The starting design is a nanobody that sits against a helical face of an MGMT family protein from Acetobacteraceae.

Target sequence: MPTKRKLAPTAPAQADEAIAAICAVVRGIPKGWVATYGQVAAMAGLPRRARLVGHVLQHLDPAIKIPWHRVVNAKGEVSYTQSRNGGDALQQRLLEKEGIEFDDNNRFNLERFRWHG

Starting design: QVQLAETGGGLVQPGGARTLSCAASESPFDLFIIGWYRQAPGKPRELVAEIIYDIPYDYGDSLKGRFTISRDNAANTVNLQMNNLAPEDTALYYCNARKFGFRGTEQYWGQGTQVTVSS

Backbone model:
Amino acid sequence: MPTKRKLAPTAPAQADEAIAAICAVVRGIPKGWVATYGQVAAMAGLPRRARLVGHVLQHLDPAIKIPWHRVVNAKGEVSYTQSRNGGDALQQRLLEKEGIEFDDNNRFNLERFRWHG
Amino acid sequence: QVQLAETGGGLVQPGGARTLSCAASESPFDLFIIGWYRQAPGKPRELVAEIIYDIPYDYGDSLKGRFTISRDNAANTVNLQMNNLAPEDTALYYCNARKFGFRGTEQYWGQGTQVTVSS
């Protein structure tokens, strides 16, 4: 009988490895698709650490080029109350350029555009 | 350039508590990762706790529940609260700061502060 394997990602042992794992997941989000903060956290081996993902993306060295704009909240909206990350308007424009369709309330259909991994 | 200063060490009785503080002399803690390490005589340096900005990163299993790391924004320090201390916690405790960046990680160490738990 072949040995069964667990498929769940393991938690990174140290903080810099956690940041690298988050960045790697975000780099994998294809153009035209989005992921939630919680989805990124789970894929990085950090289930329930969506707040950490948000802080990492907000404070990451700008020279590290990743598609942070493809990470959205679980309601399918960019946040126009967000404090620092280039503002809600920039994120929305970048997503619109990639084909995300926002309605008159600045929301989009998350189930249509959510990356499944 | 960041210079780190640890304070709060000293002699403590078993079962006692201590708070260690780490301050940056010139820059605010805009560094990405702050950690506390310790080294007991004859042992390798070991990680005690890390914090990413104001969020503790606690996926290690050492020192469960006795040691808590936190950021004090008003004082611009990162603190290590140590409770229920035992002689095996006797060590030189170091603050470490690392900035995760495009060109690699910049790393800084403090000089350390001695904690001695007498039996």

Numbering runs sequentially along each chain, without an antibody scheme. The binder's Ile33 in CDR1 and Glu50, Ile52 and Tyr57 in CDR2 surround target Ala15. In CDR3, Arg98 forms a salt bridge with target Asp16, Phe100 rests on target Ile19, and the backbone of Phe102 hydrogen-bonds to target Asp61. All structures and binding outcomes here are computed predictions, not measurements.

## Mutant 1

Glu50→Asp shortens a side chain that hydrogen-bonds to the backbone of target Ala15, and Tyr53→Ser removes a ring from target His59. The model suggests that the pair lowers affinity. No reliable pose emerges, though lost reach at either position could be responsible. The start remains the working design.

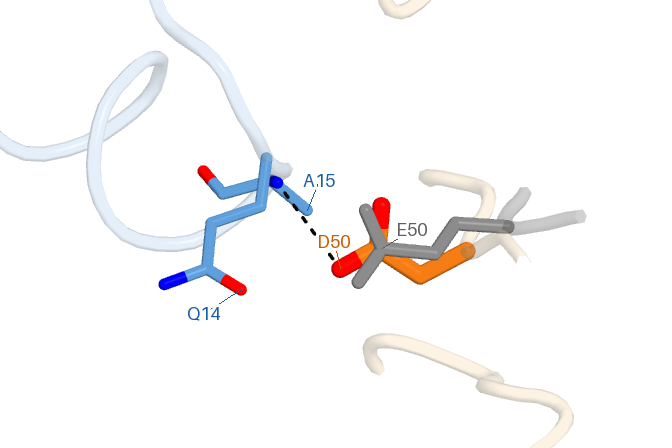
Glu50→Asp beside target Gln14 and Ala15, with the old side chain gray, the new one orange and target residues blue. Dashes in these pictures mark polar contacts in a single prediction; the text follows the consensus of the predictions, so the two can differ.

## Mutant 2

Ile52→Leu reshapes a residue touching target Ala15, Ile19 and Leu52, while Ile55→Val trims one touching target Arg51, Leu52 and His55. Introducing both increases predicted affinity, and they enter the working design. Binder Leu52 keeps the same partners, and Val55 meets target Arg49 and Leu52. The pose shifts: Tyr53 trades target His59 for Arg51 and Leu52, and Asp54 gains a salt bridge with target Arg49. This reseating may explain the gain.

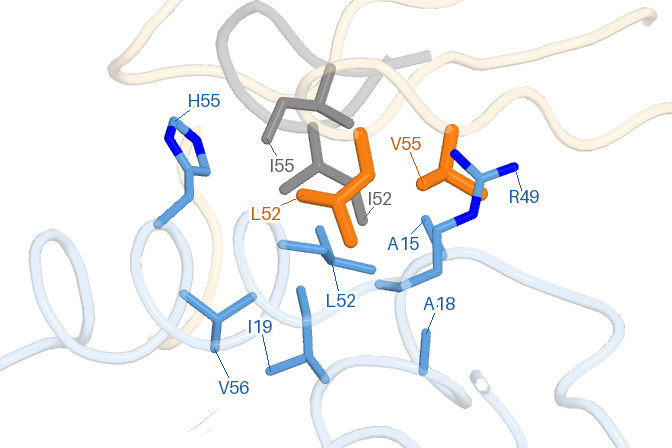
Ile52→Leu and Ile55→Val among target Ala15, Ile19, Arg49, Leu52 and His55.

## Mutant 3

Gly101→Arg adds a long, charged side chain where glycine grazes target Leu60, Asp61 and Ile64. If the binder takes it on, engagement will likely be severely impaired. The arginine finds no stable partner, and the pose shifts, breaking Asp54's salt bridge. Its bulk may be hard to accommodate.

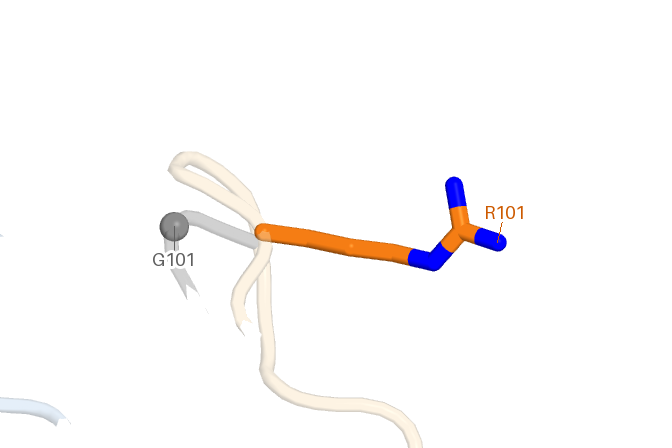
Gly101→Arg, with the old binder laid onto the new pose and no target residue near enough to draw.

## Mutant 4

Arg98→Leu removes the charge that pairs with target Asp16. Prediction places it far below the working design. The model cannot settle on a pose, plausibly because leucine offers the carboxylate no partner.

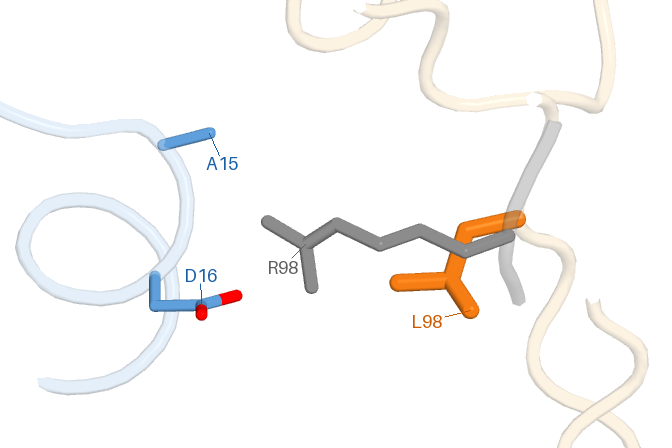
Arg98→Leu overlaid on the earlier pose, beside target Ala15 and Asp16.

## Mutant 5

Arg98→Met replaces the same partner of target Asp16 with a flexible, neutral chain. The model suggests much lower affinity, again without a dependable pose. Since neither leucine nor methionine substitutes, arginine's charged tip probably matters.

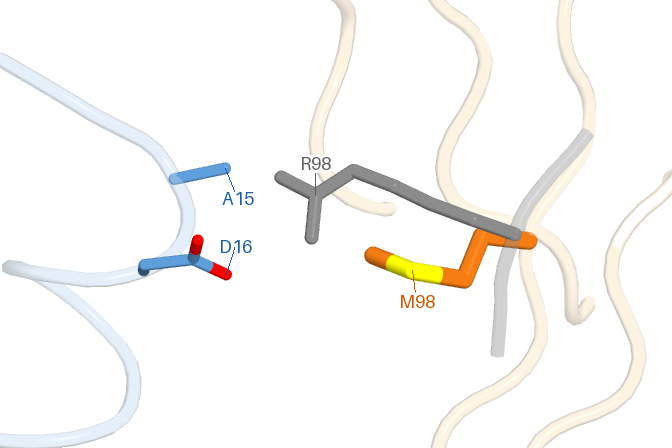
Arg98→Met overlaid on the earlier pose, beside target Ala15 and Asp16.

## Mutant 6

Glu50→Leu makes a residue lying against target Ala15 hydrophobic. Introducing it sharply decreases predicted affinity and leaves the binder's placement uncertain. The nearby target backbone may need a polar neighbor.

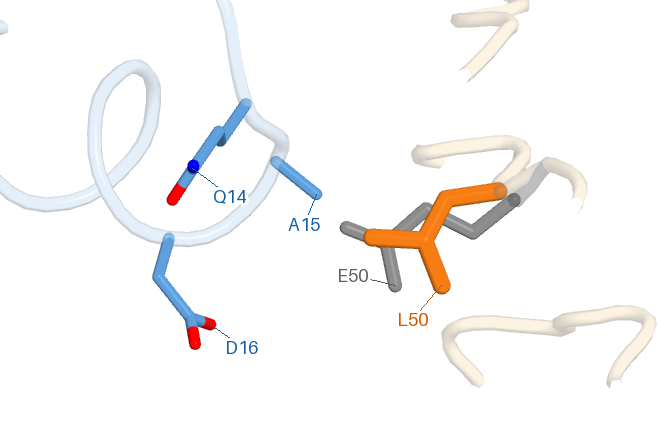
Glu50→Leu overlaid on the earlier pose, near target Gln14, Ala15 and Asp16.

## Mutant 7

Tyr57→Leu removes a ring lying along target Ala13, Gln14 and Ala15. With this edit, engagement is expected to be greatly impaired. No clear pose results; a small, branched side chain may cover this stretch less well than a flat ring.

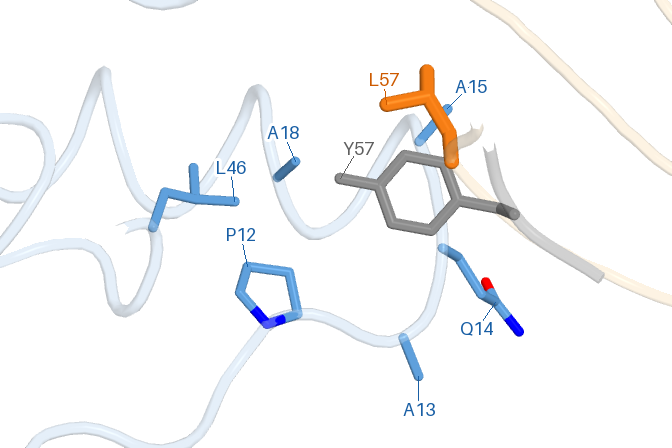
Tyr57→Leu overlaid on the earlier pose, along target Pro12 to Ala15.

## Mutant 8

Ile33→Leu moves a branch point in a side chain touching target Ala15. The mutant's computed binding falls far below the working design's. Without a trustworthy pose, contacts cannot explain why so conservative an edit costs so much.

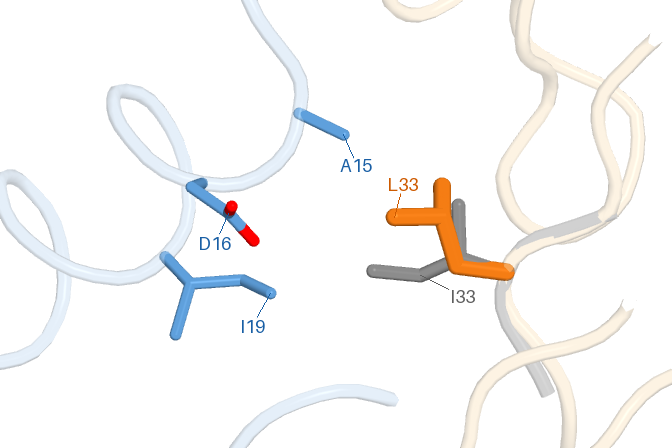
Ile33→Leu overlaid on the earlier pose, near target Ala15, Asp16 and Ile19.

## Mutant 9

Glu50→Pro and Arg98→Ser alter the contact with target Ala15 and the salt bridge to target Asp16. The model suggests far lower affinity and offers no firm pose. Serine lacks the charge, and proline may distort the binder's strand, but their effects cannot be separated.

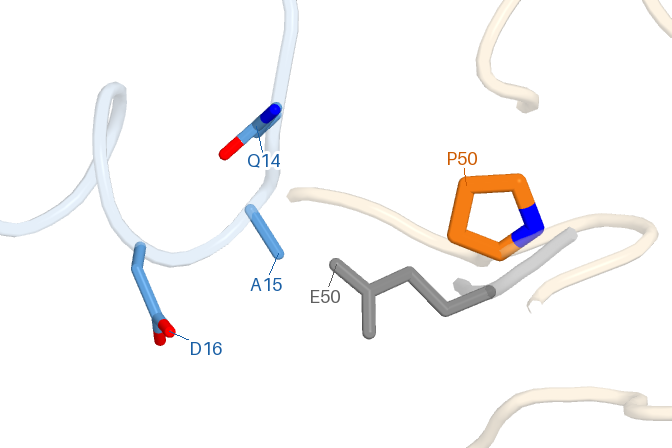
Glu50→Pro overlaid on the earlier pose, near target Gln14, Ala15 and Asp16.

## Mutant 10

Asp30→Ser changes a residue whose backbone hydrogen-bonds to target His55, while Tyr53→Gly removes a ring from target Arg51, Leu52 and His55. Introducing the pair decreases predicted affinity. Ser30 keeps the backbone bond, but Gly53 only brushes target Leu52, and Asp54's salt bridge disappears. Lost packing may contribute, although neither edit is tested alone.

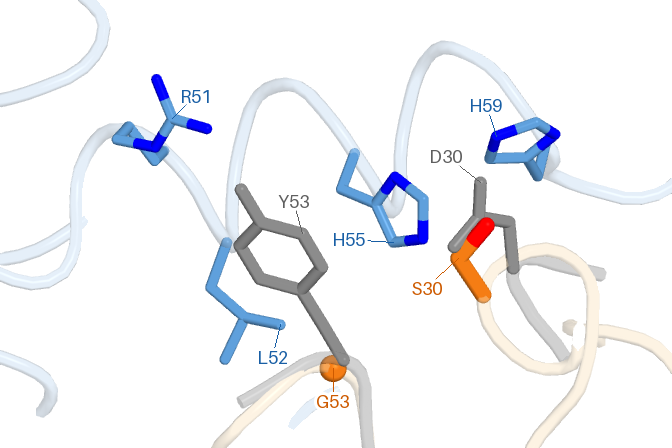
Tyr53→Gly and Asp30→Ser near target Arg51, Leu52, His55 and His59.

## Mutant 11

Asp54→Gln neutralizes the partner of target Arg49, and Tyr59→Ile replaces a ring resting on target Gln14. If the binder takes on both, engagement will likely be badly impaired. The pose is unresolved, and the lost charge, the lost ring or both could be responsible.

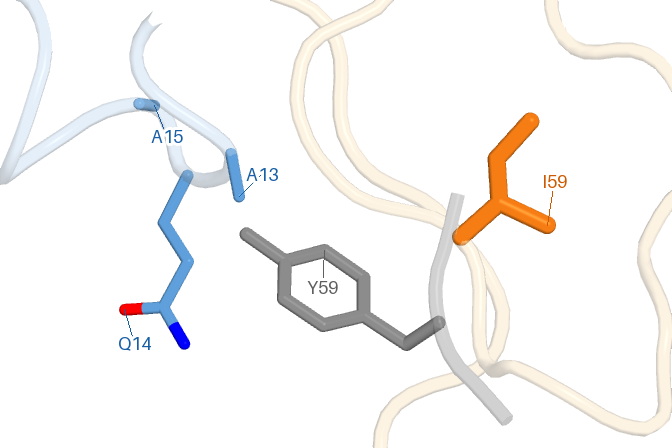
Tyr59→Ile overlaid on the earlier pose, beside target Ala13, Gln14 and Ala15.

## Mutant 12

Leu52→Ser shrinks the binder residue touching target Ala15, Ile19 and Leu52, while Phe102→Leu changes one touching target Asp61. Prediction places the pair far below the working design, with no convincing pose. Reduced hydrophobic packing is a plausible cause.

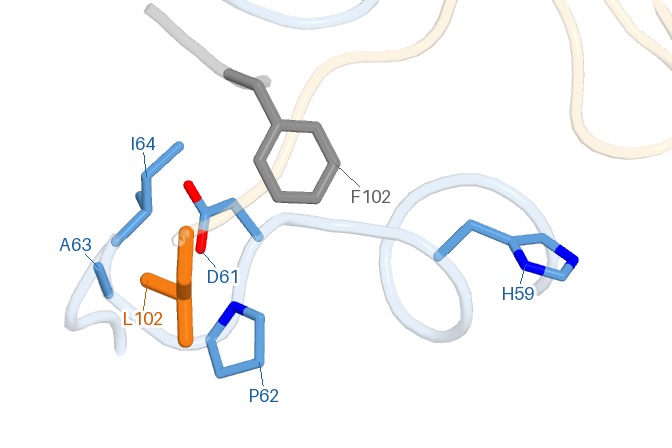
Phe102→Leu overlaid on the earlier pose, near target His59, Asp61 and Ile64.

## Mutant 13

Glu50→Gln and Tyr59→Leu change residues touching target Ala15 and Gln14, respectively. The model suggests that they leave affinity much lower. Gln50 hydrogen-bonds to the backbone of target Ala15, and Leu59 reaches target Ala11. However, the pose shifts, separating binder Leu52 from target Ala15, and Tyr53 from target Arg51 and Leu52. These losses appear to outweigh the new contacts.

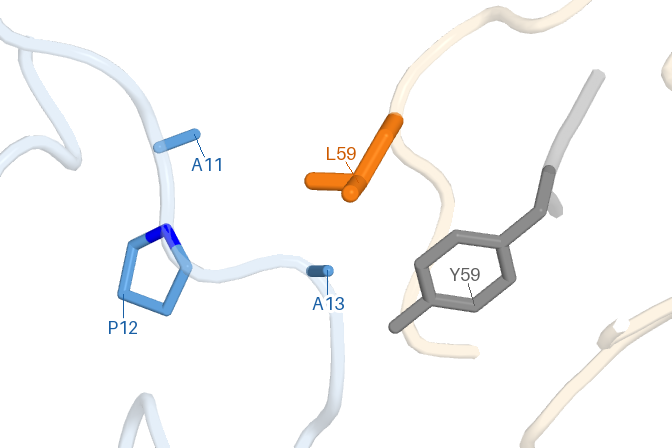
Tyr59→Leu near target Ala11, Pro12 and Ala13, with the old binder laid onto the new pose.

## Mutant 14

Gly101→Tyr puts a ring where glycine skims target Leu60, Asp61 and Ile64. Introducing it decreases predicted affinity. Tyrosine packs against target His59, Leu60 and Asp61, so contacts alone do not explain the loss. Together with the arginine result, this suggests that the loop prefers glycine's small size or backbone freedom.

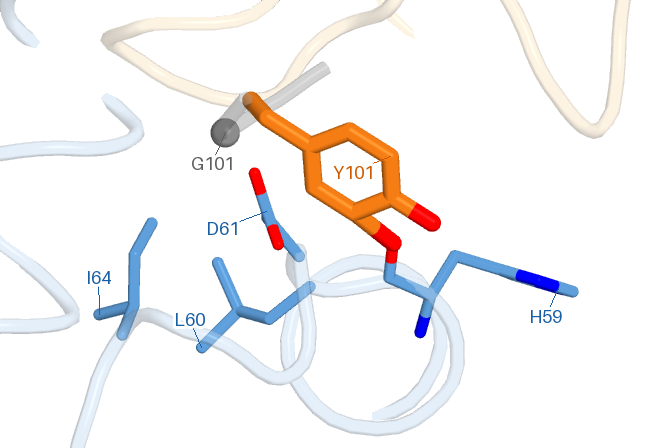
Gly101→Tyr beside target His59, Leu60, Asp61 and Ile64.

## Mutant 15

Tyr57→Trp enlarges the ring along target Ala13, Gln14 and Ala15. With this edit, engagement is expected to be enhanced, and it joins the working design. Tryptophan keeps those contacts, reaches target Ala18 and hydrogen-bonds to the backbone of target Pro12. A broad ring carrying a hydrogen-bond donor seems to suit this site, and leucine offers neither feature.

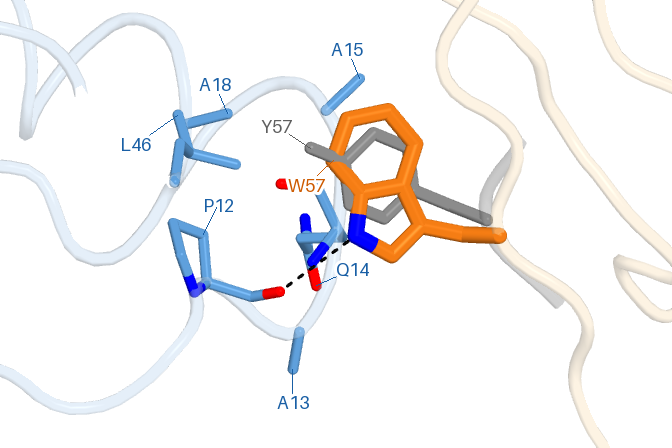
Tyr57→Trp among target Pro12 to Ala15, Ala18 and Leu46.

## Mutant 16

Tyr53→Ser removes the ring against target Arg51, Leu52 and His55, while Asp54→Phe replaces a residue now only marginally touching target Arg49. Computed binding falls far below the working design's. Ser53 retains only target His55, Phe54 finds no lasting contact, and a shifted pose separates binder Leu52 from target Ala15. A ring at 54 apparently cannot replace one at 53.

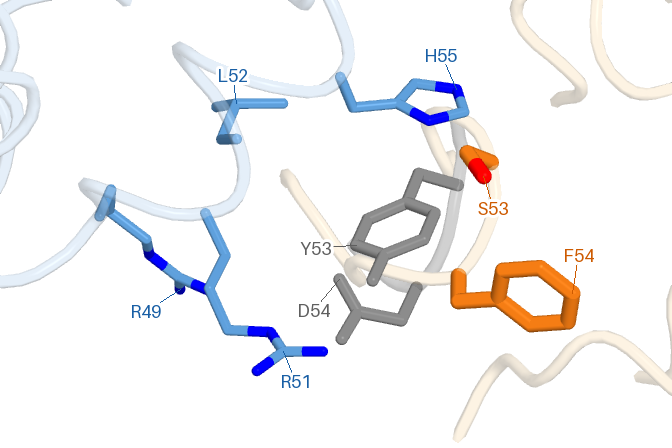
Tyr53→Ser and Asp54→Phe near target Arg49, Arg51, Leu52 and His55.

## Mutant 17

Leu52→Ser, now alone, removes the binder's hydrophobic contact with target Ala15, Ile19 and Leu52. The model suggests far lower affinity and yields no reliable pose. This edit could therefore account for the loss in mutant 12, probably because a small, polar residue leaves the nonpolar patch unfilled.

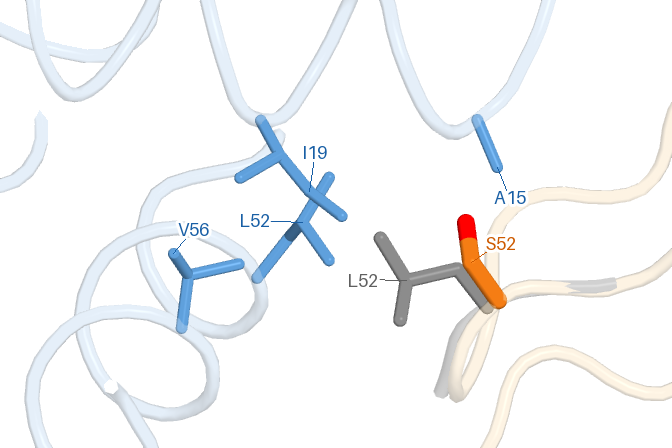
Binder Leu52→Ser overlaid on the earlier pose, near target Ala15, Ile19, Leu52 and Val56.

## Mutant 18

Tyr53→Phe removes the hydroxyl from the ring against target Arg51, Leu52 and His55, while Phe102→His replaces a residue lightly touching target Asp61 and Ile64. Introducing both increases predicted affinity, and they are carried forward. Phe53 keeps the same packing, and His102 rests against and hydrogen-bonds to target Asp61. A polar ring plausibly suits that acidic residue, though neither edit can be credited alone.

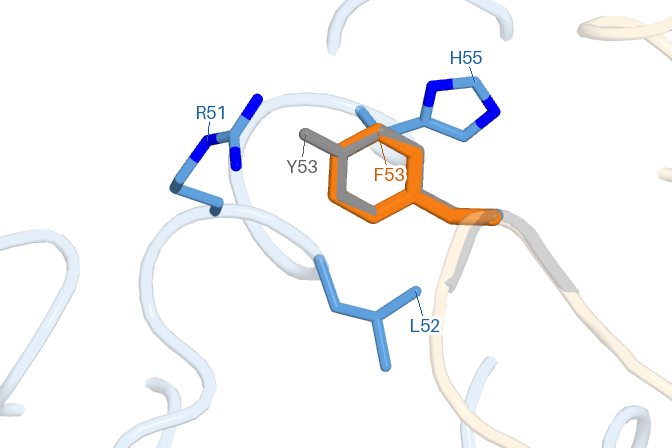
Tyr53→Phe against target Arg51, Leu52 and His55.

## Mutant 19

Val55→Ile enlarges a residue touching target Arg49 and Leu52, while Phe100→Ile removes a ring spanning target Ile19, His55 and His59. Prediction places the pair below the working design. Ile55 keeps its partners, but Ile100 holds only target Ile19, and binder Asp30 loses its backbone bond to target His55. Contacts gained elsewhere apparently do not compensate.

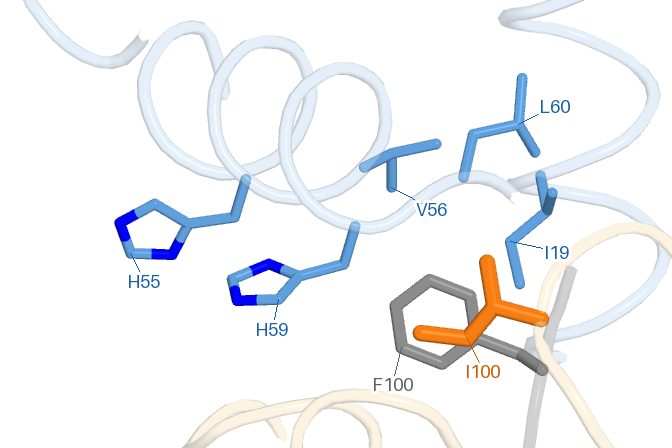
Phe100→Ile near target Ile19, His55, Val56, His59 and Leu60.

## What the target wants

The best design is mutant 18, which carries Ile52→Leu, Tyr53→Phe, Ile55→Val, Tyr57→Trp and Phe102→His. Its predicted binding is far better than the start's, and its interface is modelled with confidence.

Final design: QVQLAETGGGLVQPGGARTLSCAASESPFDLFIIGWYRQAPGKPRELVAEILFDVPWDYGDSLKGRFTISRDNAANTVNLQMNNLAPEDTALYYCNARKFGHRGTEQYWGQGTQVTVSS

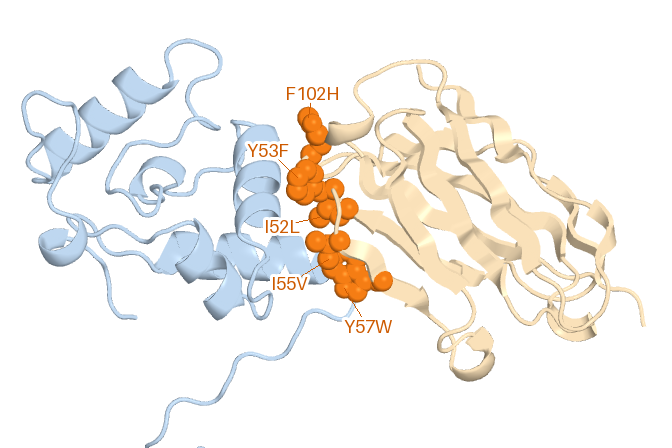
The final complex, with the target pale blue, the binder pale orange and side chains that differ from the start as orange spheres.

The predictions favor a binder that closely surrounds target Ala15 and Asp16, with isoleucine at 33, glutamate at 50, a hydrophobic leucine at 52, a large aromatic at 57, preferably tryptophan, and arginine at 98 for the salt bridge. On the weaker evidence of paired edits, they also favor rings at binder positions 53 and 100 against the target helix bearing His55, valine at 55, and histidine at 102 facing target Asp61.

They disfavor neutralizing binder Arg98, putting leucine at 33, 50 or 57, making 52 small and polar, or adding bulk at 101. Extra contacts are no guarantee of improvement, particularly when they displace the packing around the target's Ala15 and Leu52.